# Mutating a nanobody against an inorganic diphosphatase

A phenylalanine on a loop of the target, an inorganic diphosphatase from Bacillota, offers its ring to a nanobody. Around it lie more aromatic side chains and a mix of acidic and basic ones. All structures and binding outcomes here are computed predictions, not measurements.

Target sequence: MTSKQSIQKTQLSKTKKHTLKVTIDRPIGYTDKFGNVYPLNYGFVEGVIGGDGEEQDVYVLSRKISEPIDTFQGDLIAVITRNDDVEDKWVVAAPNENFTIEEIREKVHFIEQYFDSEIKLI

Starting nanobody: ELQLVESGGGLVQAGGSLTVSCAASGFTFSRALMGWSRQAPGKERELVAYIKFDGTTDYEDTVKGRFTISRDNAKNTLYLQMNSLKPEDTAMYYCARIDPPDDGKEYWGQGTQVTVSG

This is the structural model for those sequences.
């Protein structure tokens, strides 16, 4: 039997611009146990899940920020699905910044290279 | 639900060989990043080898050339062939579904003990 994680742990209204608060726990320069050095800020979304569930993991993309940060506010621009029934990852970017799927793929490749991932723009 | 069940451990003399297996269920095995970790007494668990969905593998330096990870997607089974075994390979070996980034979503079973003597 297959089950998959969905994004119902956190809910966002697409018809209302909803700025997400991201807490960064793997900033630029972080080295994980596989030896990956993070070229972007990574963390989790604070917010809409009602306080009882797990926090949603997020890649932060920015054309301006190239240094480690503690927090970020921005818009959900894409969802990455890993077709192995592990949780989805979100991509959050500054308001008014646009990224193509190819740009997103390049930025997240350092981790997503391990997986059969699909990127969907919001 | 996700289950990973290791088997095939045992006692083997130094220089010998042993294959451990892992039966997987409850997820799409063929697309998962799978690996073997080990934990020796008094040591932290360490990743030994992993295999990507496309068959690409990598190994911790101390086992490279001696260990071979493989997968059989038709049987949902992960393998680790261990050759030229040394006493320092003695450990509990765990099958793992690996989830980078390093966010604590590893899944592993109870493990299978490999003991290398002599």
């Amino acid at each position: 039997m297959t089950s998959k994680q969905s994004i119902q742990k956190t809910q966002l209204s697409k018809t209302k611009k909803h700025t997400l608060k991201v807490t960064i726990d793997r900033p630029i320069g972080y080295t994980d146990k596989f030896g990956n050095v993070y070229p972007l800020n990574y963390g989790f979304v604070e917010g809409v899940i009602g306080g009882d569930g797990e926090e949603q993991d997020v890649y932060v993309l920015s054309r301006k920020i190239s240094e480690p940060i503690d927090t970020f506010q921005g818009d959900l621009i894409a969802v990455i699905t890993r077709n192995d029934d592990v949780e989805d990852k979100w991509v959050v970017a500054a308001p008014n910044e646009n990224f193509t799927i190819e740009e997103i793929r390049e930025k997240v490749h350092f981790i997503e290279q391990y997986f059969d991932s699909e990127i969907k723009l919001i | 639900e996700l289950q990973l069940v290791e088997s095939g451990g045992g006692l083997v003399q130094a220089g010998g060989s042993l294959t451990v297996s892992c039966a997987a269920s409850g997820f799409t095995f063929s697309r998962a990043l799978m690996g073997w970790s080990r934990q020796a007494p008094g040591k932290e668990r360490e990743l030994v080898a992993y295999i990507k969905f496309d068959g690409t593998t990598d190994y911790e330096d101390t086992v490279k050339g001696r260990f071979t990870i493989s997968r059989d997607n038709a049987k949902n089974t992960l393998y680790l062939q261990m050759n030229s075994l040394k006493p320092e390979d003695t450990a509990m070996y765990y099958c793992a579904r690996i989830d980078p980034p390093d966010d604590g979503k590893e899944y592993w079973g109870q493990g299978t003990q490999v003991t290398v003597s002599g």

Numbering runs sequentially along each chain, making that phenylalanine the target's Phe34. Every step mutates the best nanobody so far, called the parent sequence.

## Step 1: F27P

Phe27 in CDR1 grazes target Asp84 and Asp85. F27P makes for a worse predicted binder, with no reliable pose. Proline may distort the loop, or the lost ring may have supported it.

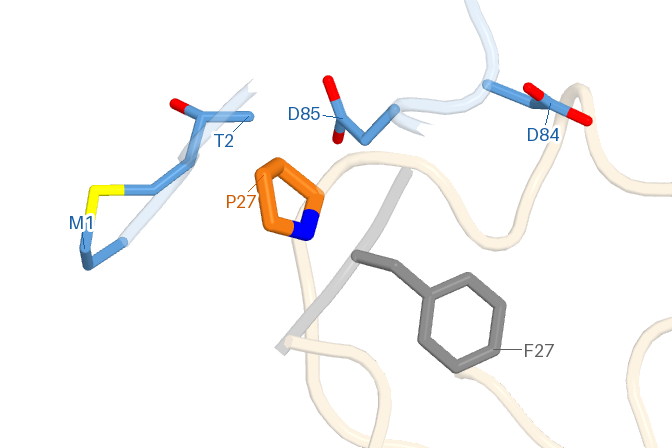
F27P overlaid on the parent's pose near target Asp84 and Asp85, with the old side chain gray, the new one orange and target residues blue. In every panel, a dashed line is a polar contact in that particular model; the description keeps to bonds found in a majority of the models.

## Step 2: F27N and R97K

Phe27 changes along with CDR3's Arg97, which brushes target Asp84 and Val86. If we introduce both mutations, we see much looser modelled binding. No dependable pose emerges to explain it, and neither mutation can be blamed alone.

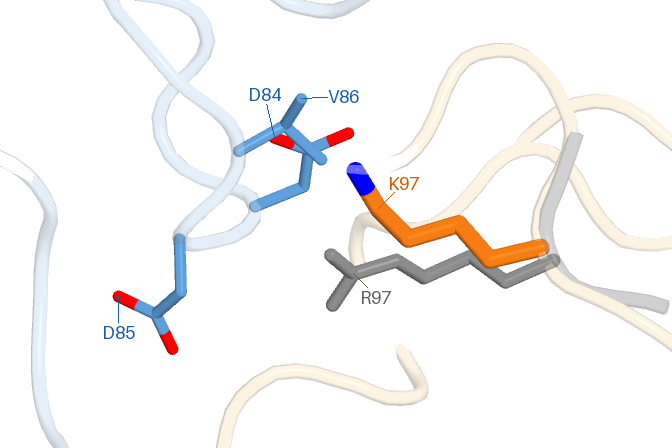
R97K overlaid on the parent's pose near target Asp84, Asp85 and Val86.

## Step 3: I98Y and E106R

In CDR3, Ile98 rests against target Phe34, and Glu106 forms a salt bridge with target Lys33. Predicted binding after these mutations is about the same, so the parent sequence stays. Tyr98 still meets Phe34, while Arg106 faces Lys33 with a like charge. That bridge may be dispensable, unless tyrosine compensates.

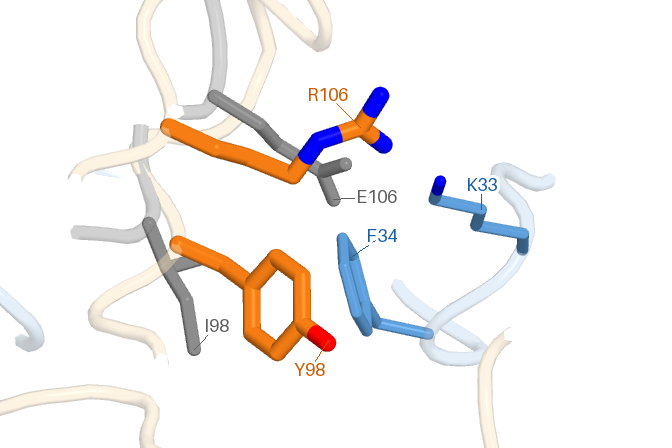
I98Y and E106R beside target Lys33 and Phe34.

## Step 4: F53L and D103E

Phe53 in CDR2 lies against target Phe115 and Asp116. Asp103 in CDR3 pairs with target Lys89 but sits near the acidic Asp57 and Glu87. Compared with the parent sequence, the double mutant shows a gain in predicted affinity and is carried forward.

The pose shifts: Leu53 meets target Tyr114, Glu103 pairs with target Arg26, and the binder's Thr28 loses its hydrogen bonds to target Asp85. Reduced repulsion may help, though the two mutations' effects cannot be separated.

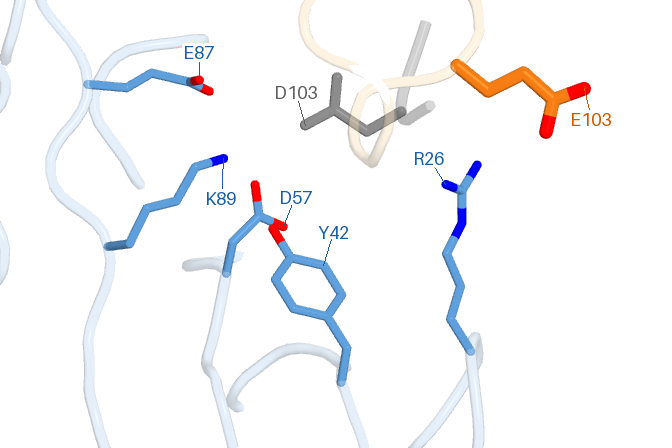
D103E among target Arg26, Asp57, Glu87 and Lys89.

## Step 5: D99E

Asp99 in CDR3 bridges to target Arg82 and Lys89, touches Phe115, and lies near Asp85 and Glu87. Given D99E, computed binding drops sharply, leaving no trustworthy pose. The extra methylene may misplace the negative charge among these closely spaced acids and bases.

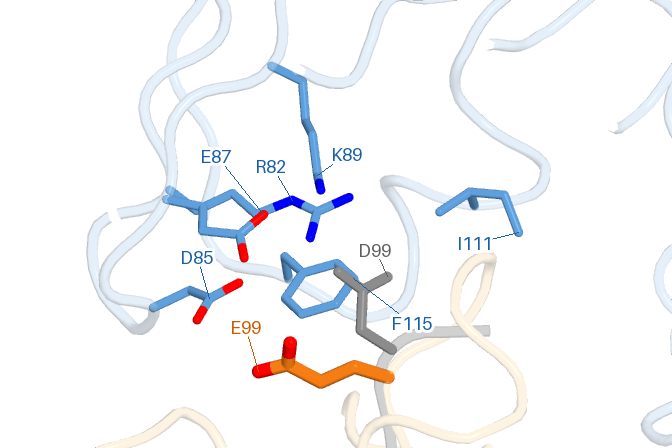
D99E among target Arg82, Asp85, Glu87 and Lys89.

## Step 6: G26K, R31F and Y107R

In CDR1, Gly26 skims target Asp84, while Arg31 leans on target Tyr114 and hydrogen-bonds to the Phe115 backbone. CDR3's Tyr107 hydrogen-bonds to target Asp85. Relative to the parent sequence, the trio is predicted to be detrimental.

Lys26 finds no lasting partner, Phe31 meets target Tyr114 and Asp116, and Arg107 pairs with Asp85. The cost may lie elsewhere, as the binder's Arg97 and Asp99 lose bonds to target Tyr114 and Lys89, respectively.

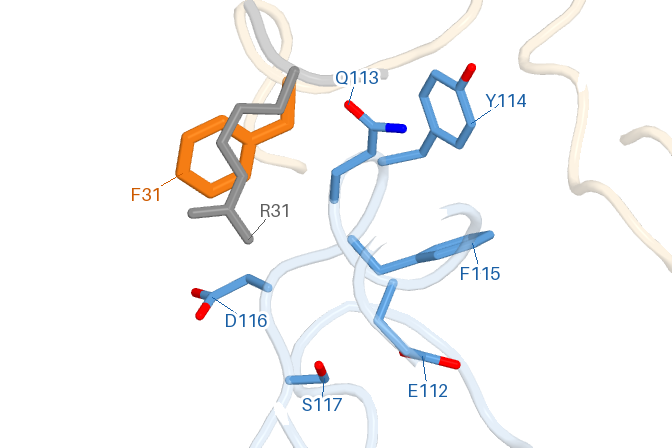
R31F beside target Tyr114, Phe115 and Asp116.

## Step 7: Y107H

The binder's Tyr107, which touches and hydrogen-bonds to target Asp85, now changes alone. Y107H makes for an essentially unchanged binder in the prediction and is not kept. Histidine scarcely reaches Asp85, suggesting that this contact contributes little.

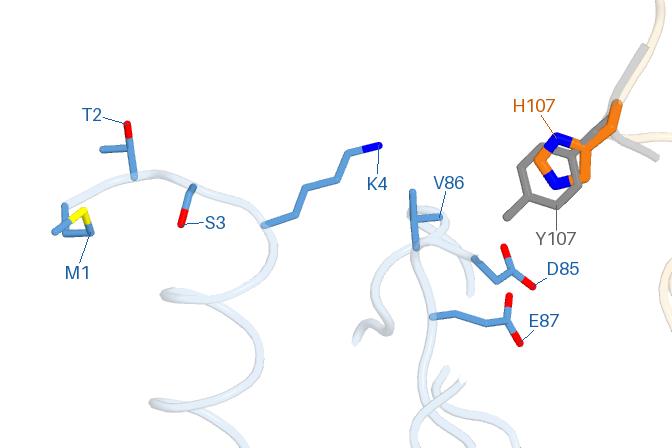
Y107H near target Asp85, Val86 and Glu87.

## Step 8: R31T

The binder's Arg31 contacts target Tyr114 and the Phe115 backbone. If we introduce R31T, we see far looser predicted binding. The nanobody adopts a different pose in which Thr31 has no stable contact. Threonine may offer too little reach and nonpolar surface for this aromatic patch.

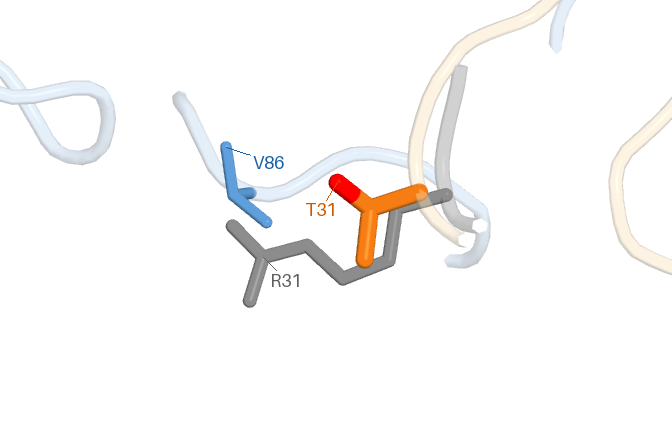
R31T near target Val86, with the parent overlaid on the new pose.

## Step 9: L33D

Leu33 in CDR1 nestles against target Phe34 and Tyr114. Modelled binding after L33D is much weaker, and the pose is uncertain. Placing a carboxylate against two rings probably strips away its water without supplying a countercharge.

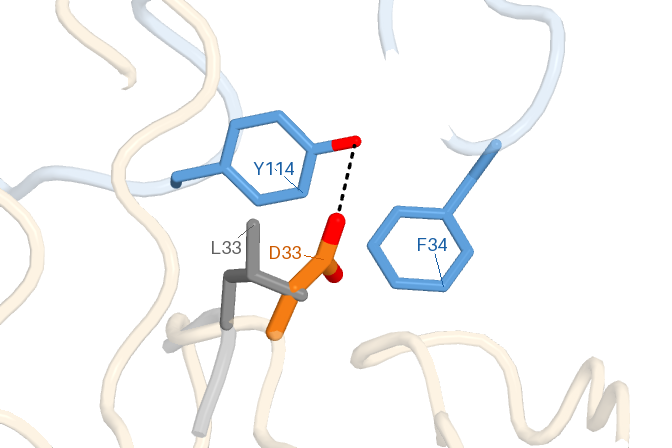
L33D beside target Phe34 and Tyr114.

## Step 10: R97A

In the current parent sequence, Arg97 forms a salt bridge with target Asp84, hydrogen-bonds to the Asp84 and Tyr114 backbones, and touches Phe115. The binder carrying R97A shows a loss of predicted affinity. It sits differently, with Ala97 just brushing target Phe34. Arginine's long polar side chain probably helps set the orientation.

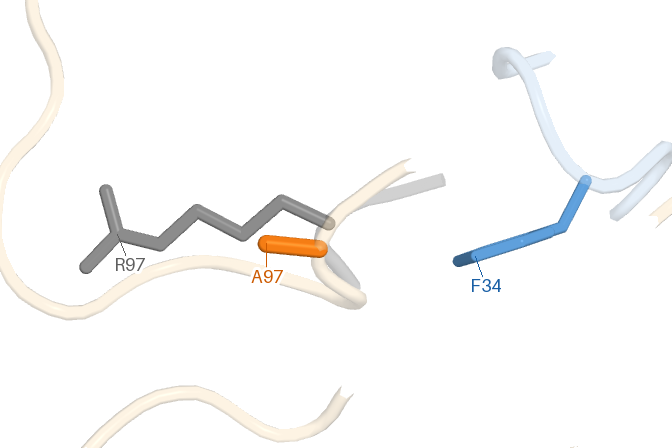
R97A near target Phe34, with the parent overlaid on the new pose.

## Step 11: R31I

We return to the binder's Arg31, beside target Tyr114 and bonded to the Phe115 backbone. Given R31I, computed binding rises, and the mutation joins the parent sequence.

Ile31 presses against both Tyr114 and Phe115, although the binder's Arg97 loses its bond to Tyr114. Isoleucine is branched like threonine but larger and nonpolar, so better hydrophobic packing plausibly outweighs the lost hydrogen bonds.

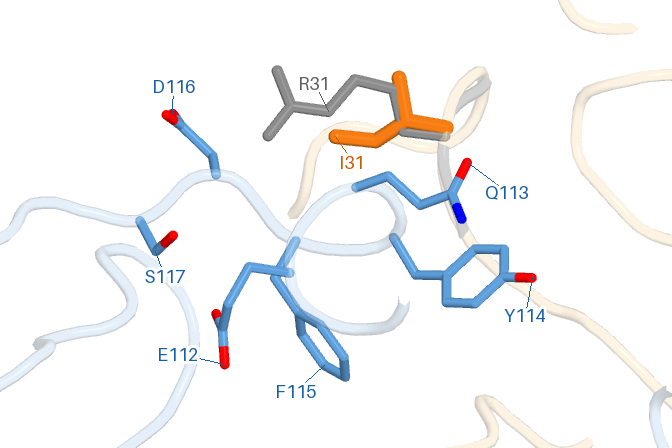
R31I beside target Tyr114, Phe115 and Asp116.

## Step 12: L53N

Leu53 in CDR2 rests on target Tyr114. L53N is predicted to be beneficial and is kept. Asn53 preserves that contact and adds a hydrogen bond to target Gln113, while the binder's Ile31 gains target Asp116. An amide of roughly leucine's size seems to suit the patch's polar edge.

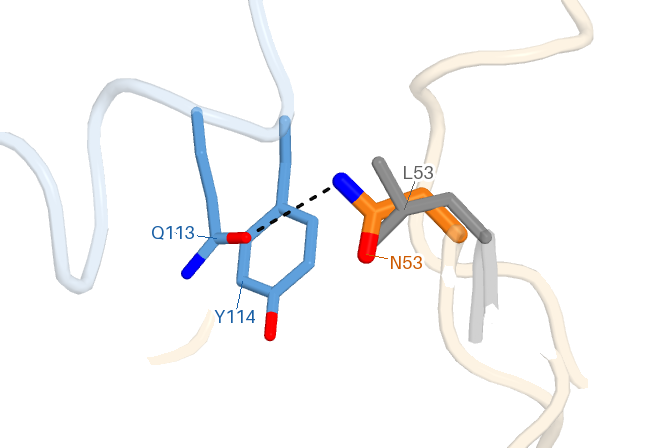
L53N beside target Gln113 and Tyr114.

## Step 13: I98F

The binder's Ile98 touches target Phe34. I98F makes for a binder of similar predicted strength, so isoleucine stays. Phe98 keeps the contact, but framework Leu47 loses its own with Phe34, and the binder's Asp102 pairs with target Lys89. These changes may cancel.

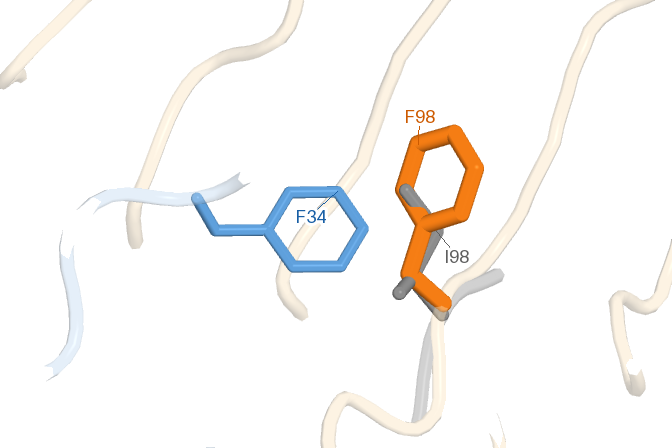
I98F beside target Phe34.

## Step 14: Y50M, P101W and K105Y

CDR2's Tyr50 touches target Phe34 and hydrogen-bonds to its backbone. In CDR3, Pro101 fits against target Tyr42 and Ile111 and bonds through its backbone to Arg26, while Lys105 skirts target Asp52, Val86 and Glu87. If we introduce all three mutations, we expect much looser binding.

Met50 retains only the packing, and Tyr105 has no regular partner. Trp101 spreads across target residues including Arg82, Lys89 and Phe115, but the binder's Leu33 and Lys52 lose interactions with Phe34. Tryptophan's bulk may unseat them, though its role is not isolated.

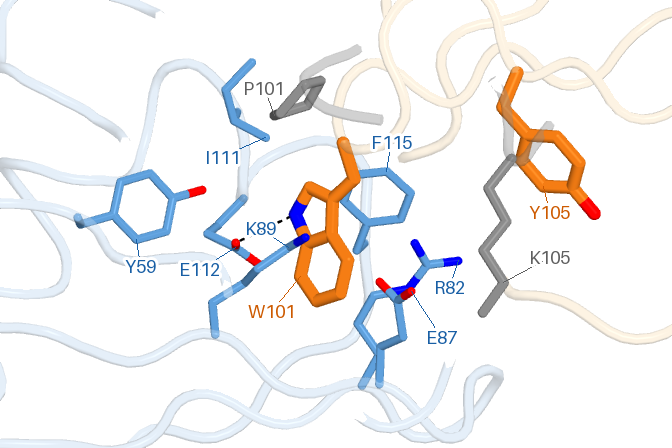
P101W and K105Y with target Arg82, Lys89, Ile111 and Phe115.

## Step 15: D99R, P101D and E103D

In CDR3, Asp99 pairs with target Arg82 and Lys89 near Glu87, Pro101 contacts target Arg26, Tyr42 and Ile111, and Glu103 pairs with Arg26 and touches target Lys33. Predicted binding after these mutations is stronger, and all three are carried forward.

Arg99 bridges to target Asp85 and Glu87. Asp101 takes over Arg82 and Lys89 and hydrogen-bonds to Tyr42, while Asp103 holds Arg26. The loop now appears to complement both acids and bases, a gain we can credit only to the set.

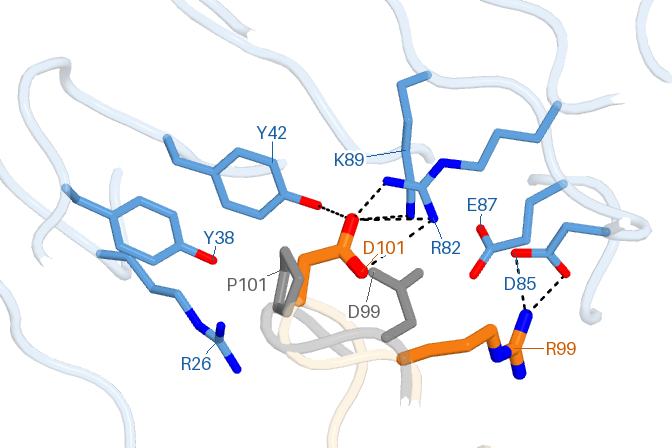
P101D and D99R among target Tyr42, Arg82, Asp85, Glu87 and Lys89.

## Step 16: I98L

The binder's Ile98 still lies against target Phe34. Compared with the parent sequence, I98L shows no real change in computed affinity and is set aside. Leucine keeps the contact, although the binder's Asp101 loses its bond to target Tyr42. Position 98 seems to accept several hydrophobic shapes.

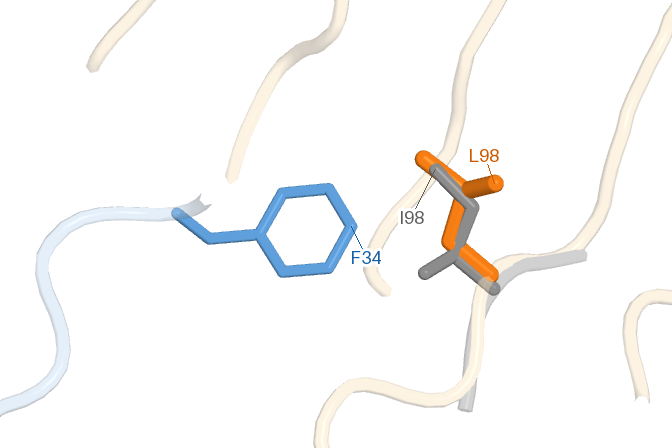
I98L beside target Phe34.

## Step 17: P100W

CDR3's Pro100 sits among target Phe34, Ile111, Tyr114 and Phe115, its backbone bonded to Arg26. Given P100W, modelled binding drops steeply. Trp100 reaches target Asp32, Asn36 and Phe110 but leaves Phe115, while the binder's Leu33 and Asn53 lose target Tyr114 and Gln113, respectively. Compact, rigid proline probably fits this hollow better.

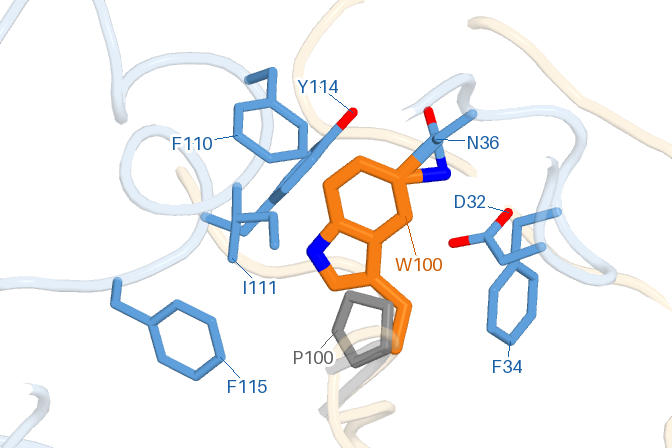
P100W among target Phe34, Ile111, Tyr114 and Phe115.

## Step 18: F27M, Y50F and D102G

The binder's Phe27 touches target Asp84, its Tyr50 bonds to the target's Phe34 backbone, and CDR3's Asp102 lies near target Asp52, Asp57 and Glu87. The combination is predicted to be roughly neutral and is not kept.

Met27 only grazes Asp84, Phe50 packs without the hydrogen bond, and Gly102 has no persistent contact. Relief from repulsion may offset the losses.

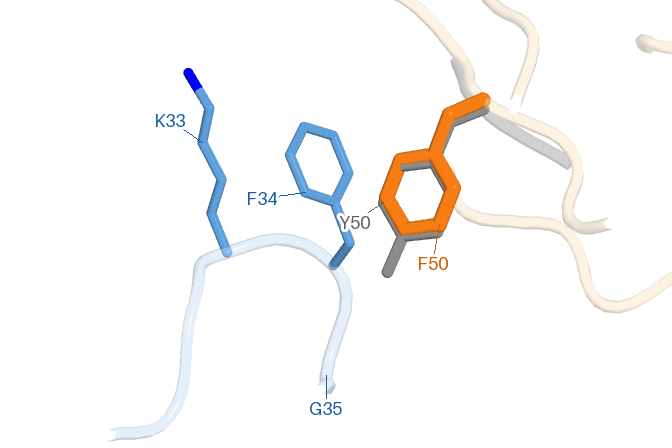
Y50F beside target Lys33, Phe34 and Gly35.

## The resulting nanobody

The best design comes from step 15 and is predicted to bind far better than the start. It carries R31I, F53N, D99R and P101D, with position 103 back at aspartate.

Final sequence: ELQLVESGGGLVQAGGSLTVSCAASGFTFSIALMGWSRQAPGKERELVAYIKNDGTTDYEDTVKGRFTISRDNAKNTLYLQMNSLKPEDTAMYYCARIRPDDDGKEYWGQGTQVTVSG

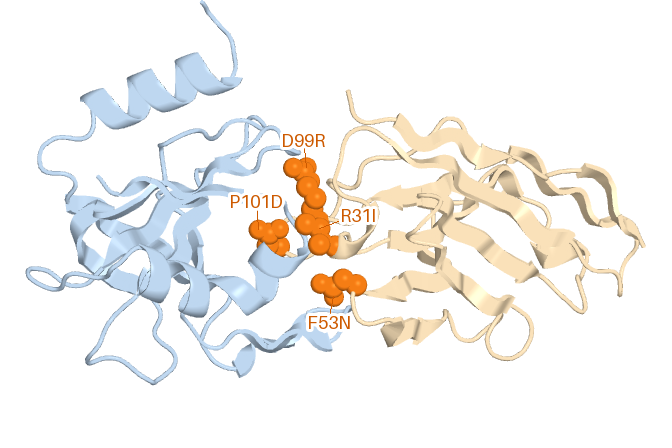
The final complex, with the target pale blue, the binder pale orange and side chains that differ from the start as orange spheres.

## What this target wants

The predictions favor modestly sized nonpolar side chains against target Phe34, Tyr114 and Phe115, supplied by the binder's Ile31, Leu33 and Pro100, with Asn53 bonding to target Gln113 alongside. They also favor matched charges in CDR3: Arg97 and Arg99 face target Asp84, Asp85 and Glu87, while Asp101 and Asp103 face target Arg82, Lys89 and Arg26.

Binder positions 98 and 107 appear tolerant. The predictions argue against proline at 27, threonine at 31, aspartate at 33, alanine at 97, glutamate at 99 and tryptophan at 100, and possibly at 101.